# Mutating an antibody Fv against the chaperone modulator CbpM

The binder covers a largely helical, acidic surface of CbpM from Flavobacteriaceae, together with neighbouring loops and strands that offer some hydrophobic side chains. Every structure and every effect on binding described here comes from computation, not from measurement.

Target sequence: MTTSYNIKVSTFCNSHGIATSLLDSLVEYELVHIEVIESEPYLAQEELPKVEKLIRLHQDMGINPEGIQAIDHLLNRVIDLQKEVHNLKSRLNRYDS

Starting Fv: VH: EVKLVESGEGLVKPGGSLKLSCAASGFTFLLYSMSWVRQTPEKRLDWVAYIRPLSGSTYYADTVKGRFTISRDNARNTLYLQMSSLKSEDTAMYYCTRARVLKNQIIFDVWGTGTTVTVSS VL: DIVMTQSQKFMSTSVGDRVSVTCKASQNVGNKLAWYQQKSGQSPKVVIYSGSNRYSGVPDRFTGSGSGTDFTLTISNVQSEDLAEYFCHQRNGNTRTFGGGTKLEIK

The predicted pose of the binder on its target:
Amino acid sequence: MTTSYNIKVSTFCNSHGIATSLLDSLVEYELVHIEVIESEPYLAQEELPKVEKLIRLHQDMGINPEGIQAIDHLLNRVIDLQKEVHNLKSRLNRYDS
Amino acid sequence: EVKLVESGEGLVKPGGSLKLSCAASGFTFLLYSMSWVRQTPEKRLDWVAYIRPLSGSTYYADTVKGRFTISRDNARNTLYLQMSSLKSEDTAMYYCTRARVLKNQIIFDVWGTGTTVTVSS
Amino acid sequence: DIVMTQSQKFMSTSVGDRVSVTCKASQNVGNKLAWYQQKSGQSPKVVIYSGSNRYSGVPDRFTGSGSGTDFTLTISNVQSEDLAEYFCHQRNGNTRTFGGGTKLEIK
Repeated sequence: MTTSYNIKVSTFCNSHGIATSLLDSLVEYELVHIEVIESEPYLAQEELPKVEKLIRLHQDMGINPEGIQAIDHLLNRVIDLQKEVHNLKSRLNRYDS
Repeated sequence: EVKLVESGEGLVKPGGSLKLSCAASGFTFLLYSMSWVRQTPEKRLDWVAYIRPLSGSTYYADTVKGRFTISRDNARNTLYLQMSSLKSEDTAMYYCTRARVLKNQIIFDVWGTGTTVTVSS
Repeated sequence: DIVMTQSQKFMSTSVGDRVSVTCKASQNVGNKLAWYQQKSGQSPKVVIYSGSNRYSGVPDRFTGSGSGTDFTLTISNVQSEDLAEYFCHQRNGNTRTFGGGTKLEIK
């Protein structure tokens, strides 16, 4: 990535019709990375897909920030288990061949 | 190094006012919730006030609501507590604290050294 | 409001012993209970969060247990540097309350 851009947190919240306090919760739970430029908070372009997904859990499903953290944790655990299953299958293929 | 240093200690009469400051360094101040916690002469810990980073939302203990104002200056990495209508029960060591959320719980993971407020006639 | 009660204000123990500090909440707080240690002349430091998780750098001899209303901080193989006051703390929505503290003395 040779270039990236950032969106102001205030602009992002306005465009999605959400309270800034929701992003406070996501930052507090370390679910989203915020860049600080000249004492102003920005969302990096790379973060937008994740943040929009987490916001939809709140807006569309009514899940509070604590629930969003639990869902994120469980998803990461599923990803780790899928990697472990893949690695185990690779080991078994060495013995079958 | 993560560091919080309070200042503004004072001896005031009941009904008086005092402003406490807390200088923060070693972390991105703008991204953290901050709080004031006080310790009474009887060694009891009382949470006083809390301020969120992005929204600036403030929360107060019932015992100080309407008399104390927490604020922050993100450009100067400084937390404030404006105290008014002080009472003798406000006498305490006041700590500036940084808040984190770990496994769904707010904890105060960094504490300053404290600054003393004494309210007596 | 949720009242946090530490019924033992003072406890005496010896180096090498096992000691338990208790904390009772007036309402169910789930596992949202933290323990703070304060040594004389110092500010408090978190040792246990979310009921049973040790904060970074806290020795294995500190363990937290319990949930709901009854919580225990256990220090096994007590060391002289464990001389401190211990506070439980809970968060419930917008309220945040500490227990009254338990001072651990080493004989």

Binder residues carry HC or LC for the heavy or light chain, and residues without a prefix belong to the target. Numbering runs sequentially along each chain, not by an antibody scheme. Each mutant is compared with its parent, the best design up to that point.

## HC L31I, HC V101L and LC K32N

HC L31 in CDR-H1 rests on I34 and V36, HC V101 in CDR-H3 lies against E28 and Y29, and LC K32 grazes E66. Probably, these mutations leave the binder holding the target far less tightly. The mutant cannot be placed reliably, so contacts do not show whether the reshaped aliphatic side chains or the lost charge matter more.

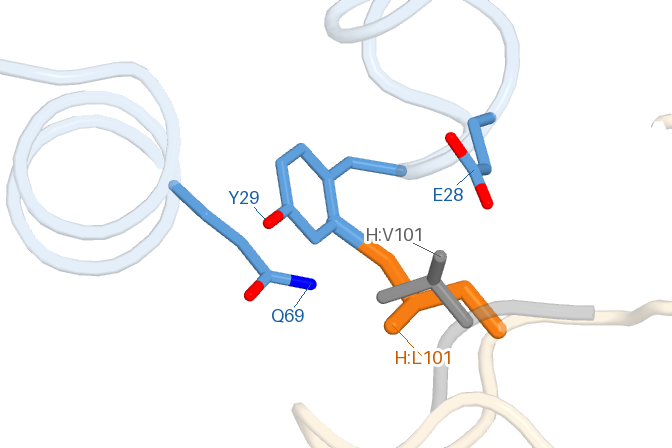
HC V101L beside target E28, Y29 and Q69, with the old side chain gray, the new one orange and the target's residues blue. These views use one predicted model apiece and draw its polar contacts as dashes; only those that persist from model to model count as bonds in the text.

## HC R52K, HC G56S, HC R100L and HC N104D

In CDR-H2, HC R52 touches D24, hydrogen-bonds to S25 and forms a salt bridge with E28, while HC G56 skims D24. HC R100 pairs with E30, and HC N104 meets E66. With this set, predicted binding suffers badly. No dependable arrangement emerges, but removing a positive charge and adding a negative one plausibly suits this acidic surface poorly.

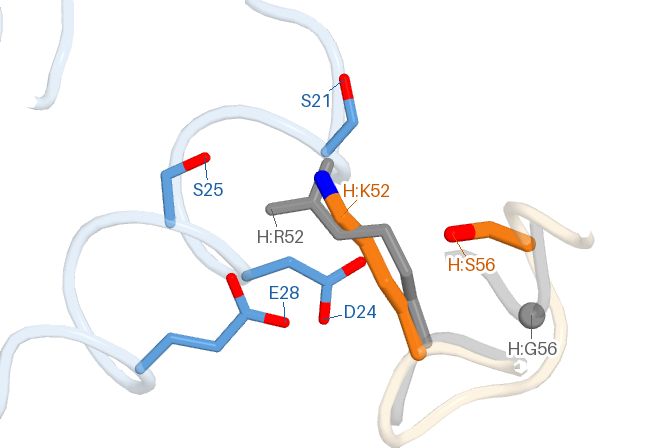
HC R52K and HC G56S laid onto the parent's pose, near target S21, D24, S25 and E28.

## HC A99I and HC V101F

HC A99 makes no steady contact, and HC V101 lies against E28 and Y29. Against the target, this form is predicted to perform better than the parent, and it is carried forward. HC F101 keeps the same partners, while HC L31 gains V27 and HC P53 gains E28. The ring may cover Y29 more fully, though HC I99 could help by shaping the loop without touching the target.

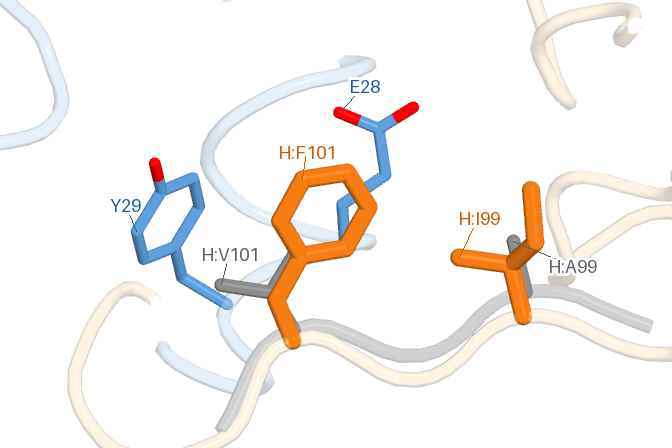
HC V101F and HC A99I with target E28 and Y29.

## HC S33G and HC S55G

HC S33 hydrogen-bonds to E28. HC S55 touches T20 and bonds to D24 through both side chain and backbone. The glycine pair is expected to leave the binder much more loosely attached, and its position is uncertain. Glycine removes hydroxyls that serve the target's carboxylates and makes loops more flexible, and either effect could explain the loss.

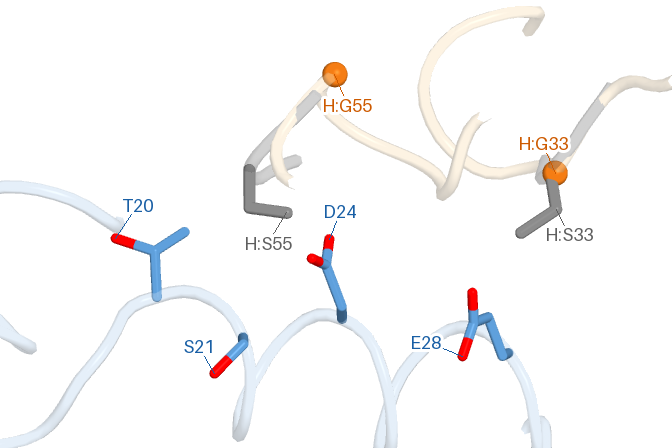
HC S55G and HC S33G laid onto the parent's pose, near target T20, S21, D24 and E28.

## HC L31V, HC R52L, HC F101L and LC Y55A

HC L31 touches V27, I34 and V36. HC R52 now pairs with both D24 and E28 and bonds to S25, HC F101 covers E28 and Y29, and LC Y55 has no lasting contact. Here modelled binding falls sharply, with no trustworthy placement. The mutant gives up hydrophobic bulk and salt bridges together, so the cause cannot be narrowed down.

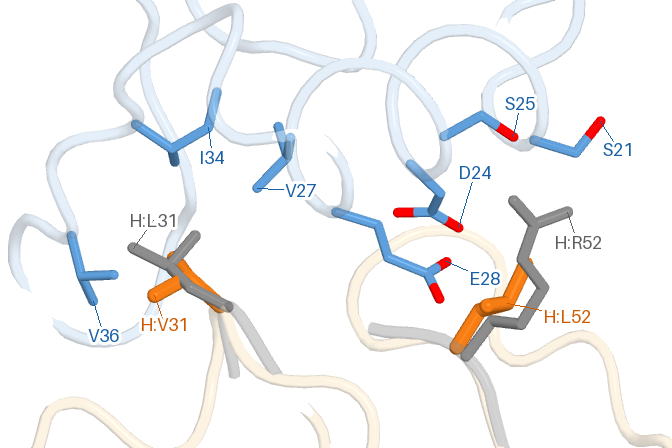
HC R52L and HC L31V with target D24, S25, V27, E28, I34 and V36.

## HC P53R and HC F101N

HC P53 sits against D24 and E28, and HC F101 against E28 and Y29. This form is predicted to perform far worse than the parent and finds no settled position. Arginine might seem suited to the acids, but losing the proline's rigidity or the ring beside Y29 may outweigh any attraction.

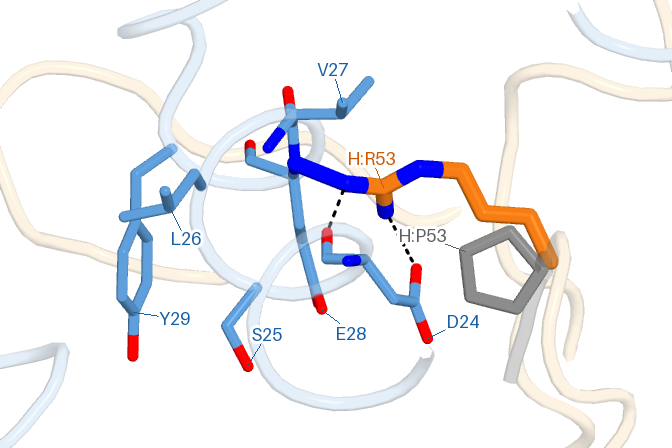
HC P53R beside target D24, V27, E28 and Y29.

## HC P53K and HC R100H

HC P53 again starts against D24 and E28, while HC R100 forms a salt bridge with E30. Probably, these mutations leave the binder gripping much less tightly. The complex is too uncertain to read. Histidine, being mostly neutral, would replace that bridge poorly, and lysine may fit badly in the proline's place.

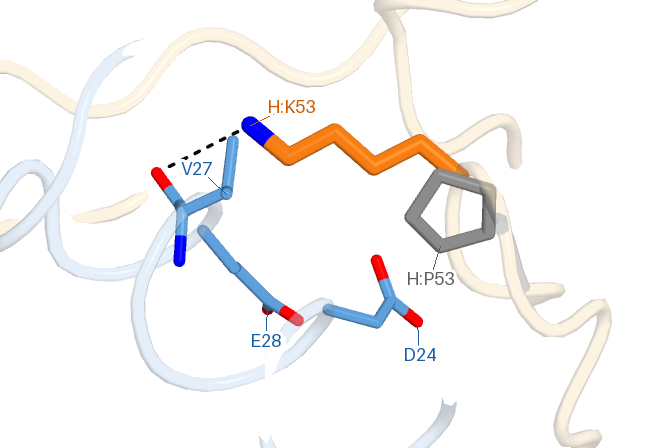
HC P53K beside target D24, V27 and E28.

## HC L30Y, HC P53V, HC L54I and HC F101Y

HC L30 touches V36, S39 and P41, and HC P53 touches D24 and E28. HC L54 nestles among L23, D24, V27 and P41, with a backbone bond to D24, and HC F101 covers E28 and Y29. On the matter of these changes, computed binding suffers heavily.

HC Y30 shifts to E35 and V36, and HC I54 trades V27 and P41 for V9 and I34. HC V53 makes a backbone bond to D24, and HC Y101 keeps its partners. Meanwhile HC T28 loses V36, and HC L31 loses V27 and I34, suggesting that CDR-H1 is pushed out of its seat.

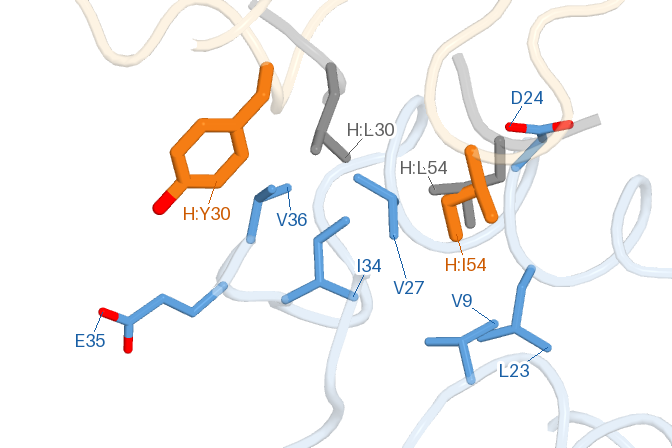
HC L54I and HC L30Y with target V9, L23, D24, I34, E35 and V36.

## HC Y32A, HC R52F and LC R96H

HC R52 holds D24, S25 and E28 through polar bonds, whereas HC Y32 and LC R96 have no stable target contact. Against the target, this form is predicted to outperform the parent, and it takes over that role.

HC F52 lies on S21 and D24. E28 gains a salt bridge from LC R91 and a contact from HC I106, and HC F101 reaches Q69. HC T28, HC L30 and HC L31 lose V36, P41 and V27, respectively. The ring may cover the helix while leaving E28 free for another arginine, although the other mutations could contribute to that rearrangement.

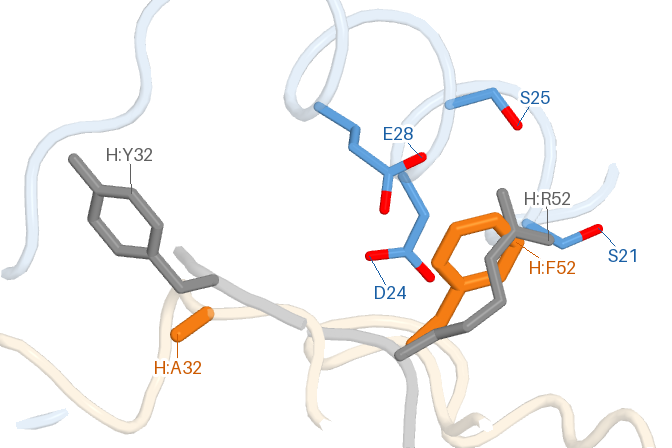
HC R52F and HC Y32A with target S21, D24, S25 and E28.

## HC F52T and HC N104H

HC F52 rests on S21 and D24, and HC N104 now hydrogen-bonds to Q69. These mutations are expected to leave the binder far more weakly bound, without a credible docking position. Threonine is probably too short to cover the same surface, and histidine may disturb the bond to Q69.

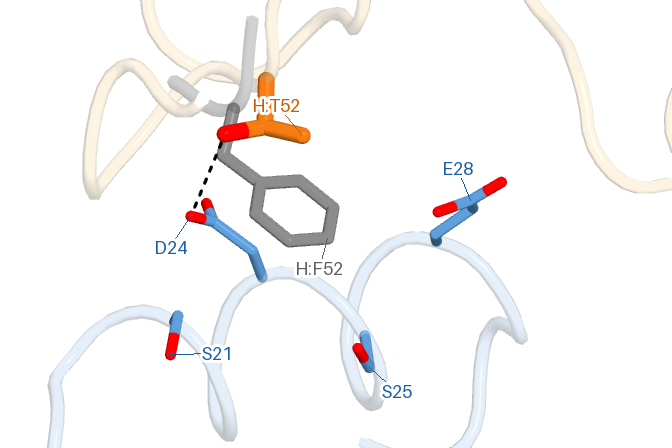
HC F52T beside target S21, D24, S25 and E28.

## HC S33N, HC F52R, HC P53F and LC G93T

HC S33 bonds to E28, HC F52 covers S21 and D24, HC P53 touches D24, and LC G93 brushes E66. With these changes, predicted binding drops steeply.

HC N33 keeps its bond, HC R52 regains S25 and E28, HC F53 meets V27, and LC T93 makes no steady contact. LC R91 and HC I106 both lose E28, and HC F101 loses Q69. This fits the idea that the two arginines compete for E28, though the bulky HC F53 may also be responsible.

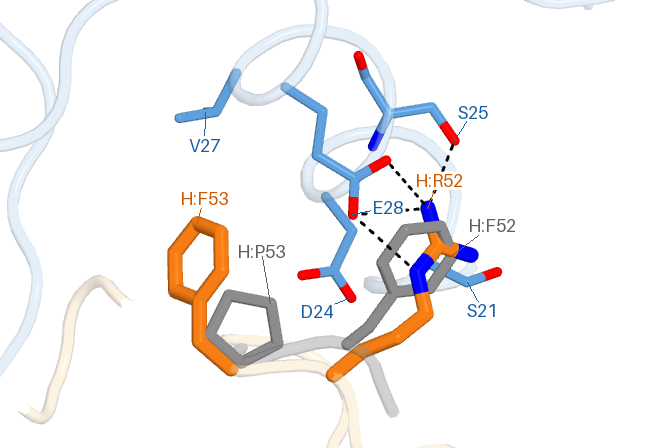
HC F52R and HC P53F with target S21, D24, S25, V27 and E28.

## HC L30V and HC L54G

HC L30 touches V36 and S39, while HC L54 meets L23, D24 and P41 and bonds to D24 through its backbone. This form is predicted to fare far worse than the parent, and its orientation is unresolved. Shortening one leucine and removing the other's side chain likely leaves the hydrophobic patch poorly filled.

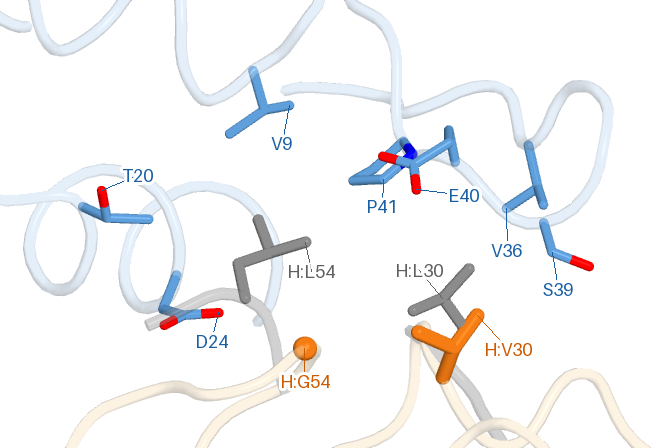
HC L54G and HC L30V laid onto the parent's pose, near target D24, V36, S39 and P41.

## HC L30I, HC I99Y, HC F101E and LC R91K

HC L30 contacts V36 and S39, HC I99 grazes E28, HC F101 lies on Y29 and Q69, and LC R91 pairs with E28. Probably, this set leaves the binder much less firmly attached. No reliable complex is available. A glutamate near E28 is a plausible source of repulsion, but its effect is not isolated.

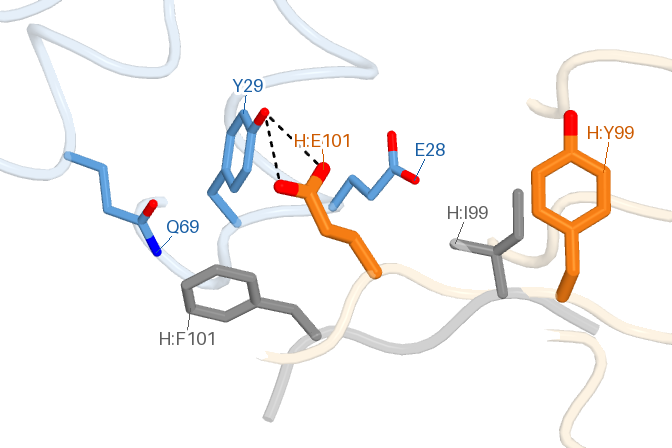
HC F101E and HC I99Y with target E28, Y29 and Q69.

## HC L31I, HC S57T, HC Q105N and LC V29I

HC L31 rests on I34 and V36, HC S57 skims S21, and HC Q105 and LC V29 make no steady contact. For this combination, modelled binding improves, and the mutant becomes the parent.

HC I31 touches only I34, but HC T28 recovers V36 and HC L30 recovers P41. The other new residues add no contacts, so CDR-H1 may simply sit better. HC L31I also appeared in the first mutant, so its value likely depends on the changes around it.

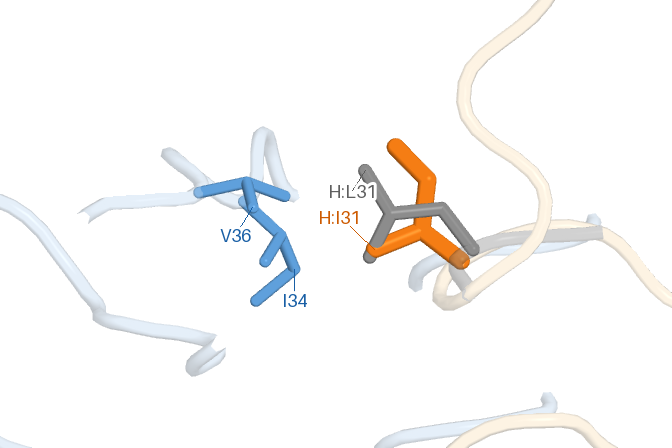
HC L31I with target I34 and V36.

## HC F52Q and HC S55H

HC F52 covers S21 and D24, while HC S55 touches T20 and S21 and bonds to D24. Against the target, this form is predicted to perform worse than the parent.

HC Q52 hydrogen-bonds to S25 and E28, and HC H55 keeps the bonds to D24, but neither retains S21. HC L54 loses L23 and its backbone bond to D24, and HC L30 loses S39. The new polar contacts apparently do not repay the disturbed fit of CDR-H2.

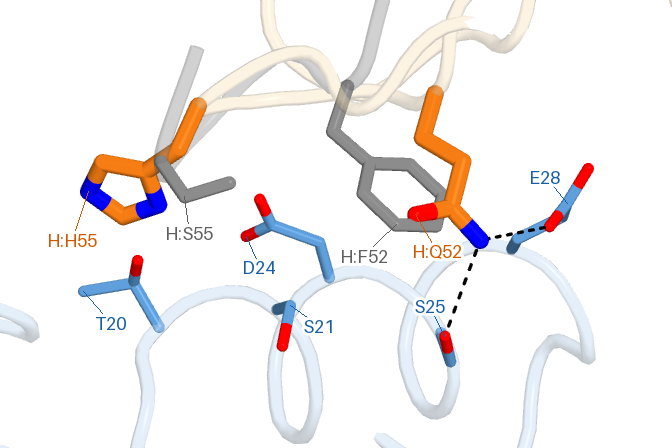
HC S55H and HC F52Q with target T20, S21, D24, S25 and E28.

## LC N31S and LC N94H

Neither asparagine, in CDR-L1 or CDR-L3, has a lasting target contact. Probably, these mutations leave the binder holding about as tightly as before, and the parent is kept. The replacements also make no steady contact, which likely explains the tie. HC L30 merely exchanges P41 for E40.

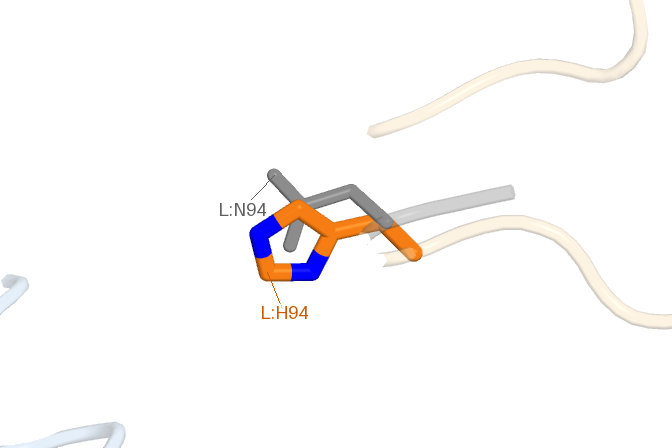
LC N94H, with no target residue close enough to be drawn.

## HC T28F, HC F52H and HC F101M

HC T28 touches V36, HC F52 lies on S21 and D24, and HC F101 lies on Y29 and Q69. Here predicted binding suffers greatly, and the mutant cannot be positioned with confidence. Histidine is more polar and methionine more flexible than phenylalanine, which may loosen both contacts, while the new ring may crowd V36.

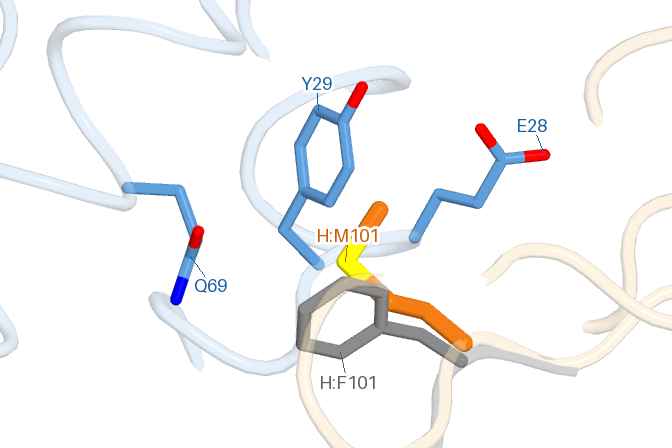
HC F101M laid onto the parent's pose, near target E28, Y29 and Q69.

## LC G51A and LC T95I

LC G51 in CDR-L2 and LC T95 in CDR-L3 make no stable contact. This form is predicted to perform on a par with the parent, which stays in place. Neither replacement engages the target, and HC L30 again loses P41 with little apparent cost.

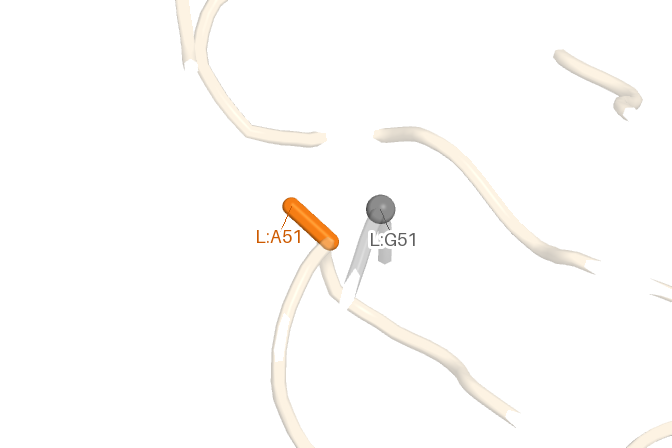
LC G51A, with no target residue near enough to show.

## The final design and what CbpM favors

The best design carries HC L31I, HC Y32A, HC R52F, HC S57T, HC A99I, HC V101F, HC Q105N, LC V29I and LC R96H. It is predicted to bind far better than the starting Fv, with a confidently modelled interface.

Final Fv: VH: EVKLVESGEGLVKPGGSLKLSCAASGFTFLIASMSWVRQTPEKRLDWVAYIFPLSGTTYYADTVKGRFTISRDNARNTLYLQMSSLKSEDTAMYYCTRIRFLKNNIIFDVWGTGTTVTVSS VL: DIVMTQSQKFMSTSVGDRVSVTCKASQNIGNKLAWYQQKSGQSPKVVIYSGSNRYSGVPDRFTGSGSGTDFTLTISNVQSEDLAEYFCHQRNGNTHTFGGGTKLEIK

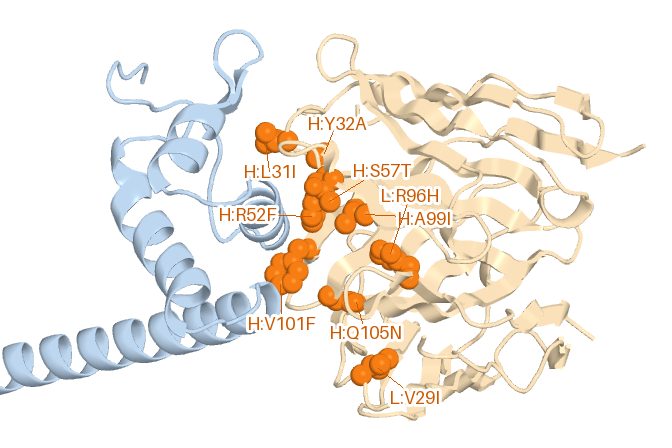
The whole final complex, with the target pale blue, the binder pale orange and side chains that differ from the start as orange spheres.

Because every mutant combines mutations, these preferences are inferences. The predictions favor precise polar partners for the central acids. D24 takes hydrogen bonds from the HC S55 hydroxyl and the CDR-H2 backbone. E28 takes a hydrogen bond from HC S33 and a salt bridge from LC R91, with HC I99 and HC I106 alongside.

Around these acids, the predictions favor phenylalanine at HC 52, over S21 and D24, and at HC 101, against Y29 and Q69. The patch formed by L23, I34, V36 and P41 suits aliphatic side chains, namely HC L30, HC I31 and HC L54, with HC T28 at its edge.

The predictions disfavor combinations that replace either phenylalanine or HC P53, shorten the leucines, remove the serine hydroxyls or bring negative charge toward the acids. Changes confined to the non-contacting light-chain positions tested make little predicted difference.